A minibinder against a bacterial NADAR domain-containing protein

The starting design was a 93-residue, four-helix minibinder that lay against helices and loops of its target, a bacterial NADAR domain-containing protein. All structures and effects on binding were computed, not measured.

Target sequence: MNDRKSSTTPDANSNTIIKFYSVEDEFGEFSNFARYSISIKGKTWPTSEHYFQAQKFVDAAYREKIRKANTPAIAARLGRARTEKLRPDWESVKVQVMRDALMAKFQQHADLKALLLSTGAAKLVEDTSDDDYWGCGSDGRGKNMLGRILMEIRATLTQ

Starting design: MSEFEEDVKMAEEFVEEIEEAIEKGDDDALRYVEDLVNLVSYLVKQGILPEDIREKAKKVRPKAKEFFKRLKEEKGIDPKQGEKLLEVLKKLI

The predicted pose of the binder on its target:
């Protein structure tokens, strides 16, 4: 069972780039839309997207509406609503919220942990043209914060 | 009325957002297509995709396909991801 590097690939070096975008792509498991539930502080969230979007809001009923959304697409839409007030500190906590969601995701699903660790030292990039902060942006010069967090988690879980 | 009334409303809104993004030349259309595909896939799996949503999705699909080709020409954005999503959508509807 342990043959991931037995015969074919030298591929875990820092020059390797792994791009992911949608759940339909190779490494789609890294997408926040991928259906891997997470448990955080006694609640189960259908995807990391549900958790991330719900943490934007103080109102408990609205957070619960997001948690109960049937799809991550609906959770994301609800998280963009202008009729609900964001928590005042959202911009200062959003990176840690994403870290918490993704750490839970990759700790709580052994197959995902194994997949993440199998990427070795590869640079992980969220390949989205419409997001310069979380992804690589239209020209590849975005901050790629999602990929950076995944690489941080990979380093943590290697220990 | 229906336990899926909110889901249906959101699907209509995704179609509207795709059309608006196309009109504005906004590459957010790719994200909205992914959202629509995700929600339509769920509704089909439940056996409850309304015919009016099916028709709206059929009408927007060719517009989005042409738009992704223009994004390649105007912004250098590879249309492969958008085209893959639209093929998934075609099979669902």
């Amino acid at each position: 069972m342990n043959d991931r590097k037995s015969s074919t690939t030298p591929d875990a070096n820092s020059n390797t780039i792994i791009k992911f975008y949608s759940v339909e792509d190779e490494f789609g498991e890294f997408s926040n839309f991928a259906r891997y539930s997470i448990s955080i502080k006694g609640k189960t969230w259908p995807t990391s997207e549900h958790y991330f979007q719900a943490q934007k809001f103080v109102d408990a009923a609205y957070r619960e509406k997001i948690r109960k959304a049937n799809t991550p697409a609906i959770a994301a839409r609800l998280g963009r609503a202008r009729t609900e007030k964001l928590r005042p500190d959202w911009e200062s906590v959003k990176v840690q919220v994403m870290r918490d969601a993704l750490m839970a995701k990759f700790q709580q699903h052994a197959d995902l942990k194994a997949l993440l660790l199998s990427t070795g030292a590869a640079k992980l990039v969220e390949d989205t043209s419409d997001d310069d902060y979380w992804g690589c942006g239209s020209d590849g010069r975005g901050k790629n914060m999602l990929g950076r967090i995944l690489m941080e988690i990979r380093a943590t879980l290697t220990q | 009325m229906s336990e899926f009334e909110e889901d249906v409303k959101m699907a209509e809104e995704f179609v509207e957002e795709i059309e608006e993004a196309i009109e504005k030349g906004d590459d957010d259309a790719l994200r909205y297509v992914e959202d629509l595909v995700n929600l339509v896939s769920y509704l089909v799996k439940q056996g409850i995709l309304p015919e009016d949503i099916r028709e709206k999705a059929k009408k927007v699909r060719p517009k989005a396909k042409e738009f992704f080709k223009r994004l390649k020409e105007e912004k250098g954005i590879d249309p492969k991801q958008g085209e893959k999503l639209l093929e998934v959508l075609k099979k669902l509807i």

The binder's first two helices met the target between N70 and R80, while its fourth helix reached target Y21 and D25. Each variant was built on and compared with the working design, the best so far. Residues belong to the binder unless assigned to the target.

The first variant was D28H/E34D/Y42R, all in helix 2. D28 had sat near target D130, while E34 and Y42 had hydrogen-bonded to target Y21 and N70, respectively. After these substitutions, predicted affinity was far lower. No reliable pose emerged, leaving the cause uncertain.

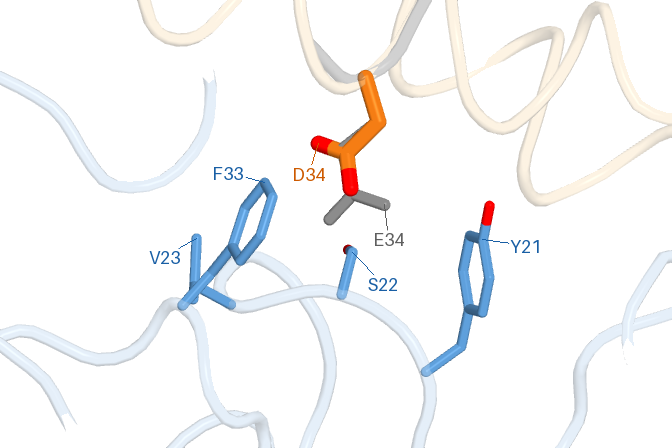
E34D laid onto the earlier pose near target Y21 and S22, with the old side chain gray, the new one orange and target residues blue. Dashes in these pictures mark polar contacts in a single prediction; only those that persist from model to model count as bonds in the text.

D27L/L85T changed a helix 2 aspartate that grazed target S129 and D130, and a helix 4 leucine with no lasting contact. Bearing both, the binder was predicted to bind far more strongly, and it became the working design. L27 rested against target D130, E17 and Y32 engaged target R80, and R31 paired with target D131. Removing a negative charge beside this acidic loop plausibly helped, though neither substitution was tried alone.

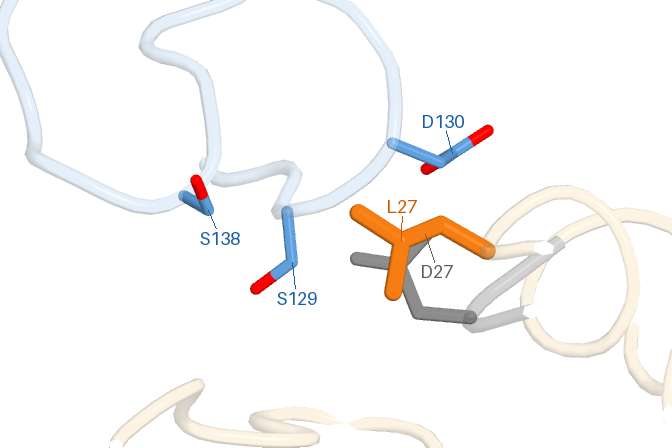
D27L beside target S129, D130 and S138.

In D7N/D28P/D78P, D7 of helix 1 had touched target N70 and I74, D28 had neighbored target D130, and the loop backbone at D78 had hydrogen-bonded to target S129. Judged against the working design, the modelled hold was far looser. The contact with target I74 and the backbone bond disappeared, along with two salt bridges elsewhere. The prolines may have distorted the backbone.

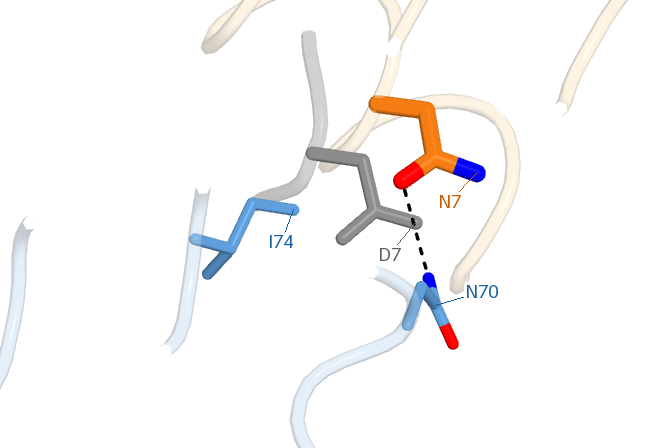
D7N beside target N70 and I74.

L27F/K80R replaced the leucine against target D130 and a helix 4 lysine that lay along target residues 127 to 129, pairing with target D127. The calculation suggested poorer binding. The arginine kept the salt bridge but approached target K19, while F27 only brushed target D130. Charge repulsion and looser packing could both have contributed.

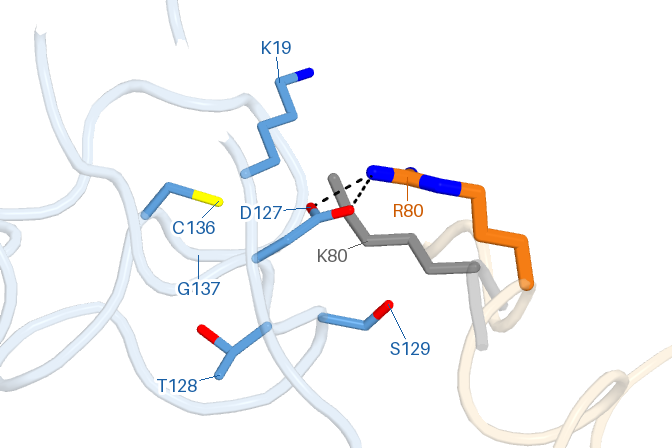
K80R among target K19, D127, T128 and S129.

E13D/Q81I altered a helix 1 glutamate paired with target R77 and a helix 4 glutamine resting on target Y21. The pair greatly impaired predicted binding. Both contacts survived, so they did not explain the result, although D78 and K80 lost some contact with the target's acidic loop.

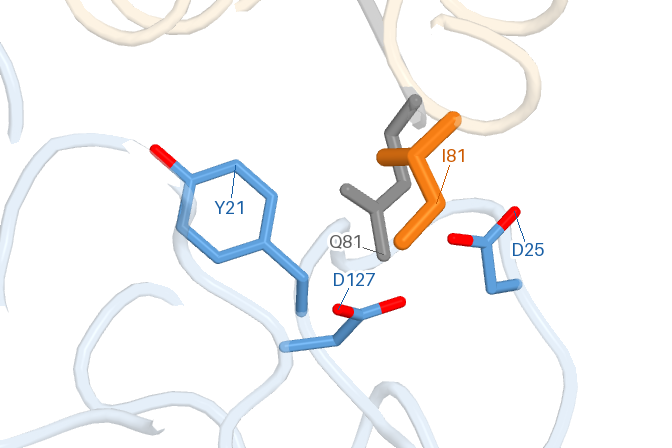
Q81I near target Y21, D25 and D127.

F14I/K80L exchanged the helix 1 ring lying on target A73 and R77, and the lysine paired with target D127. In the prediction, this variant performed far worse than the working design. It could not be placed reliably, so lost aromatic packing and lost charge pairing were only possible causes.

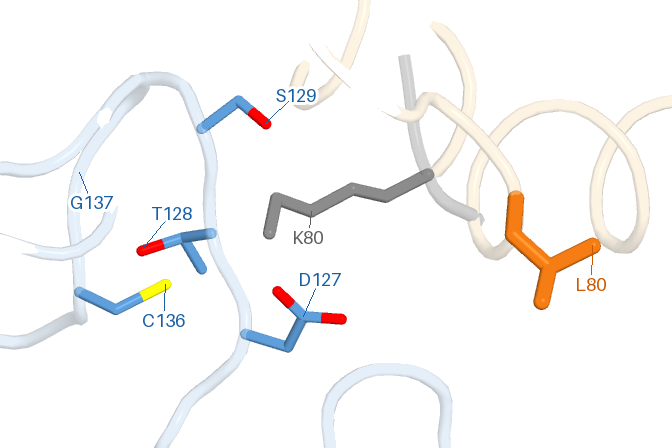
K80L near target D127, T128 and S129.

Y32E/Q81T changed a helix 2 tyrosine against target R80 and the glutamine on target Y21. Afterward, computed affinity was far lower. T81 kept its partner, but E32 made no stable contact, and E17 parted from target R80. An opposite charge apparently could not replace a ring's broad surface against that arginine, though T81 may have shared the blame.

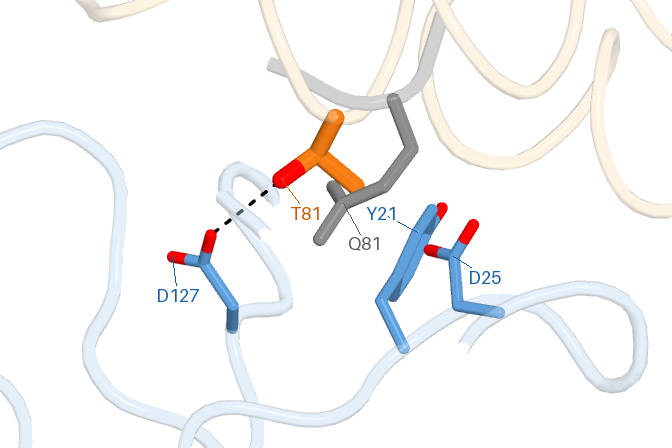
Q81T near target Y21, D25 and D127.

K80T/K84H replaced two helix 4 lysines, paired respectively with target D127 and D25. With these substitutions, the binder was expected to bind less strongly. T80 lost touch with the target, and H84 made a hydrogen bond in place of the salt bridge. Largely neutral side chains probably suited these aspartates less well.

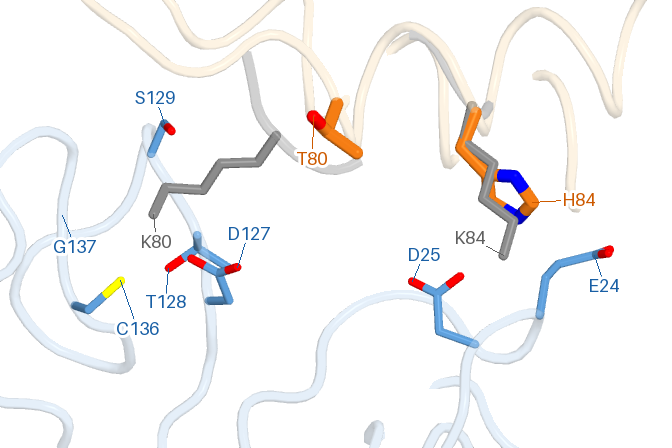
K80T and K84H near target E24, D25 and D127.

E13Q/E17Q neutralized two helix 1 glutamates that paired with target R77, E17 also reaching target R80. Compared with the working design, the predicted grip was far looser. Both glutamines hydrogen-bonded to target R77, but the salt bridges were gone. Since glutamine nearly matches glutamate in shape, charge probably mattered at one or both positions.

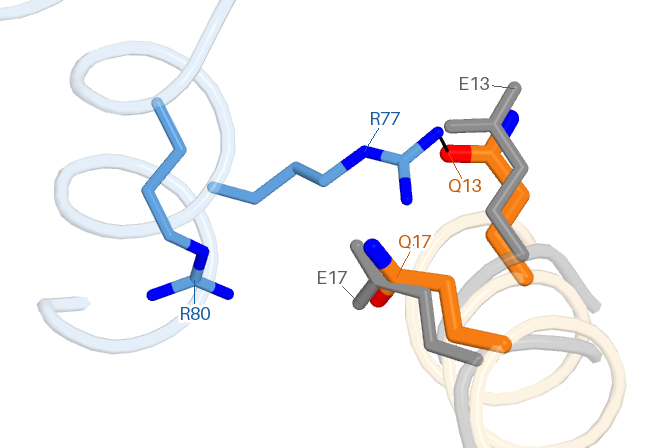
E13Q and E17Q beside target R77 and R80.

G25D/D28S/E34R changed a loop glycine without a steady partner, the aspartate near target D130, and the glutamate against target Y21. Modelling suggested better binding, and this became the working design. R34 lay against target F33, S28 skimmed target D130, and N38 gained a hydrogen bond to target T71. Reduced repulsion and new contacts may have outweighed the loss of K80's salt bridge.

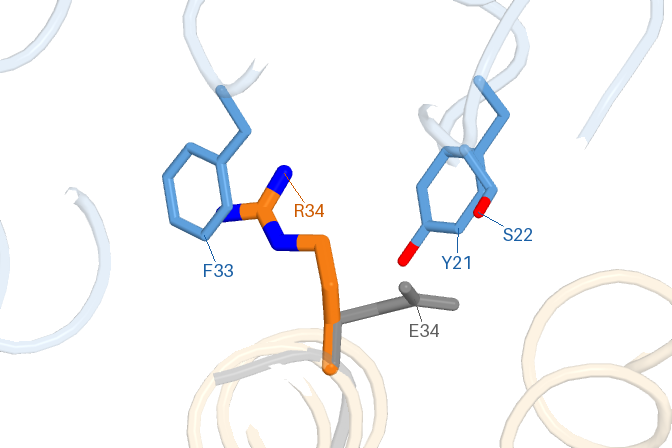
E34R near target Y21, S22 and F33.

F4E/T85L altered helix 1 and restored the original leucine in helix 4. Neither outgoing residue had consistently touched the target. Together the substitutions improved predicted binding and were carried forward. E4 found no lasting partner and L85 only grazed target S22, although E3 gained a hydrogen bond to target N70. The benefit was perhaps indirect.

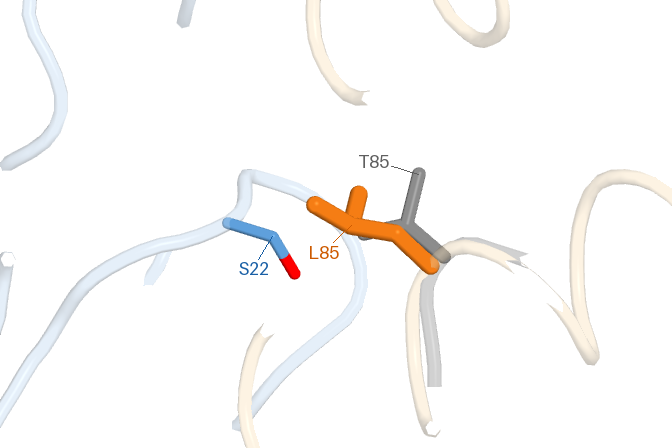
T85L near target S22.

In N38D/K63E, N38 of helix 2 had nestled against target F33, P72 and A73, hydrogen-bonding to target T71 and the backbone of target A73. K63, in helix 3, had no stable contact. The variant's computed performance was about on par with the working design, which was retained. The similarly shaped D38 kept these contacts and added a salt bridge to target R35, without evident net benefit.

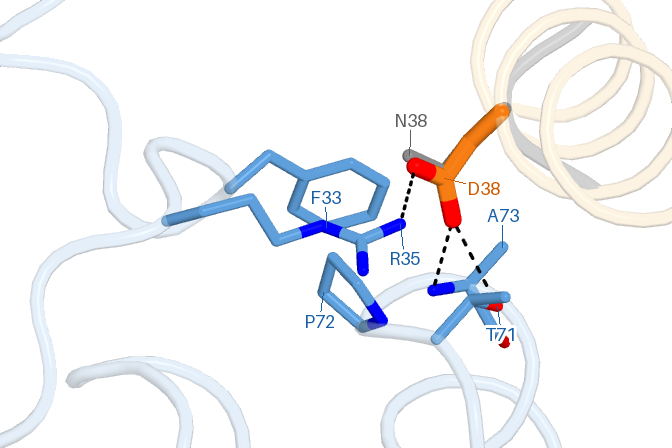
N38D among target F33, R35, T71, P72 and A73.

S28N/N38F/Q81D replaced that same asparagine, the serine skimming target D130, and the glutamine on target Y21. Following these changes, predicted affinity was lower. F38 met target V23, F33 and P72 but lost both hydrogen bonds, and D81 brought a like charge near target D25. Either could explain the decline, while N28 sat much as serine had.

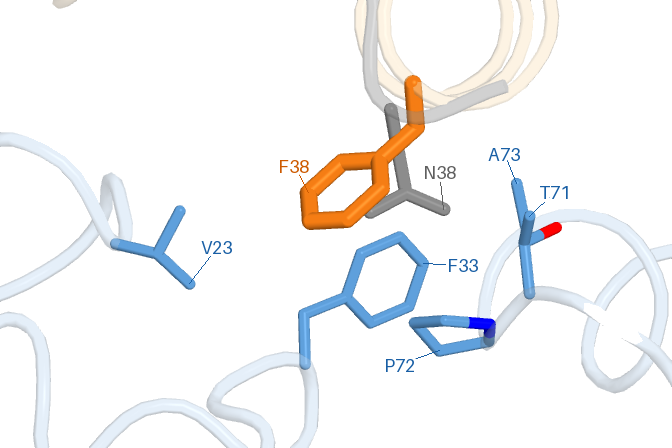
N38F near target V23, F33 and P72.

D7Y/Y32Q/K84N changed the respective partners of target N70, R80 and D25. Carrying all three, the binder was predicted to bind far less strongly. Y7 still hydrogen-bonded to target N70, but Q32 and N84 disengaged, and E17 lost its bridge to target R80. Those losses seemed the likeliest cause.

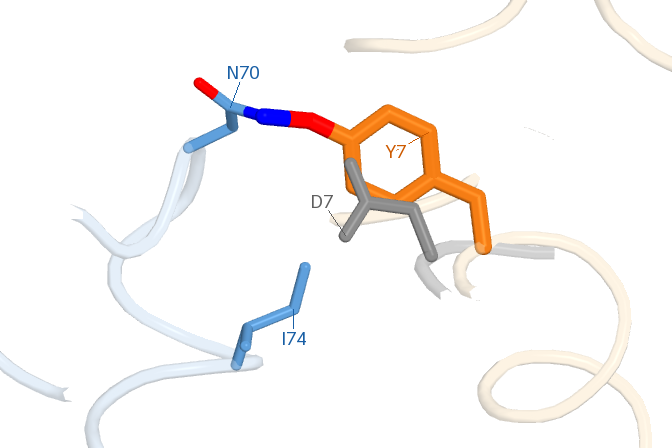
D7Y beside target N70 and I74.

In E3H/E17S/N38F, E3 had bonded to target N70, E17 to target R77 and R80, and N38 to target T71 and A73. Relative to the working design, the modelled hold was far looser. H3 scarcely reached the target, S17 offered only a hydrogen bond to target R77, and F38 again gave packing without hydrogen bonds. Y32 also left target R80, suggesting that several weakened attachments added up.

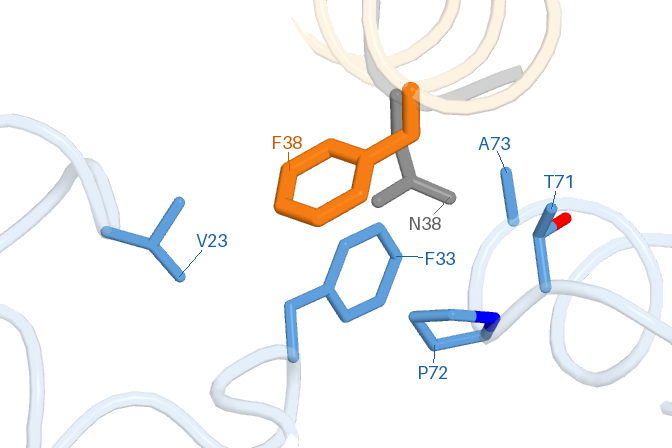
N38F among target V23, F33, T71, P72 and A73.

The best design overall differed from the start by F4E/G25D/D27L/D28S/E34R. It was predicted to bind far better, with a confidently modelled interface.

Final design: MSEEEEDVKMAEEFVEEIEEAIEKDDLSALRYVRDLVNLVSYLVKQGILPEDIREKAKKVRPKAKEFFKRLKEEKGIDPKQGEKLLEVLKKLI

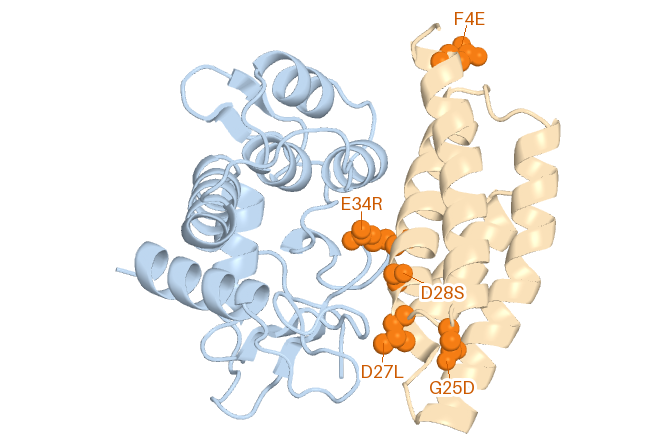
The final complex, with the target pale blue, the binder pale orange and side chains that differ from the start as orange spheres.

Because substitutions came in groups, preferences at single positions remained inferences. The predictions favored acidic E13, E17 and D35 around target R77 and R80, flanked by aromatic F14 and Y32. Hydrophobic M10 and L39 covered target I74, while E3 and D7 hydrogen-bonded to target N70. Position 38 suited a small hydrogen-bonding side chain, asparagine or aspartate, with R34 nearby against target F33. Beside target D130, the predictions favored uncharged residues at binder positions 27 and 28, with positive R31 as its partner. In helix 4 they favored Q81 on target Y21, K84 against target D25, and keeping K80, although its salt bridge appeared dispensable. They went against variants that neutralized the glutamates at 13 and 17, removed the rings at 14 or 32, put phenylalanine at 38, or introduced prolines at 28 and 78.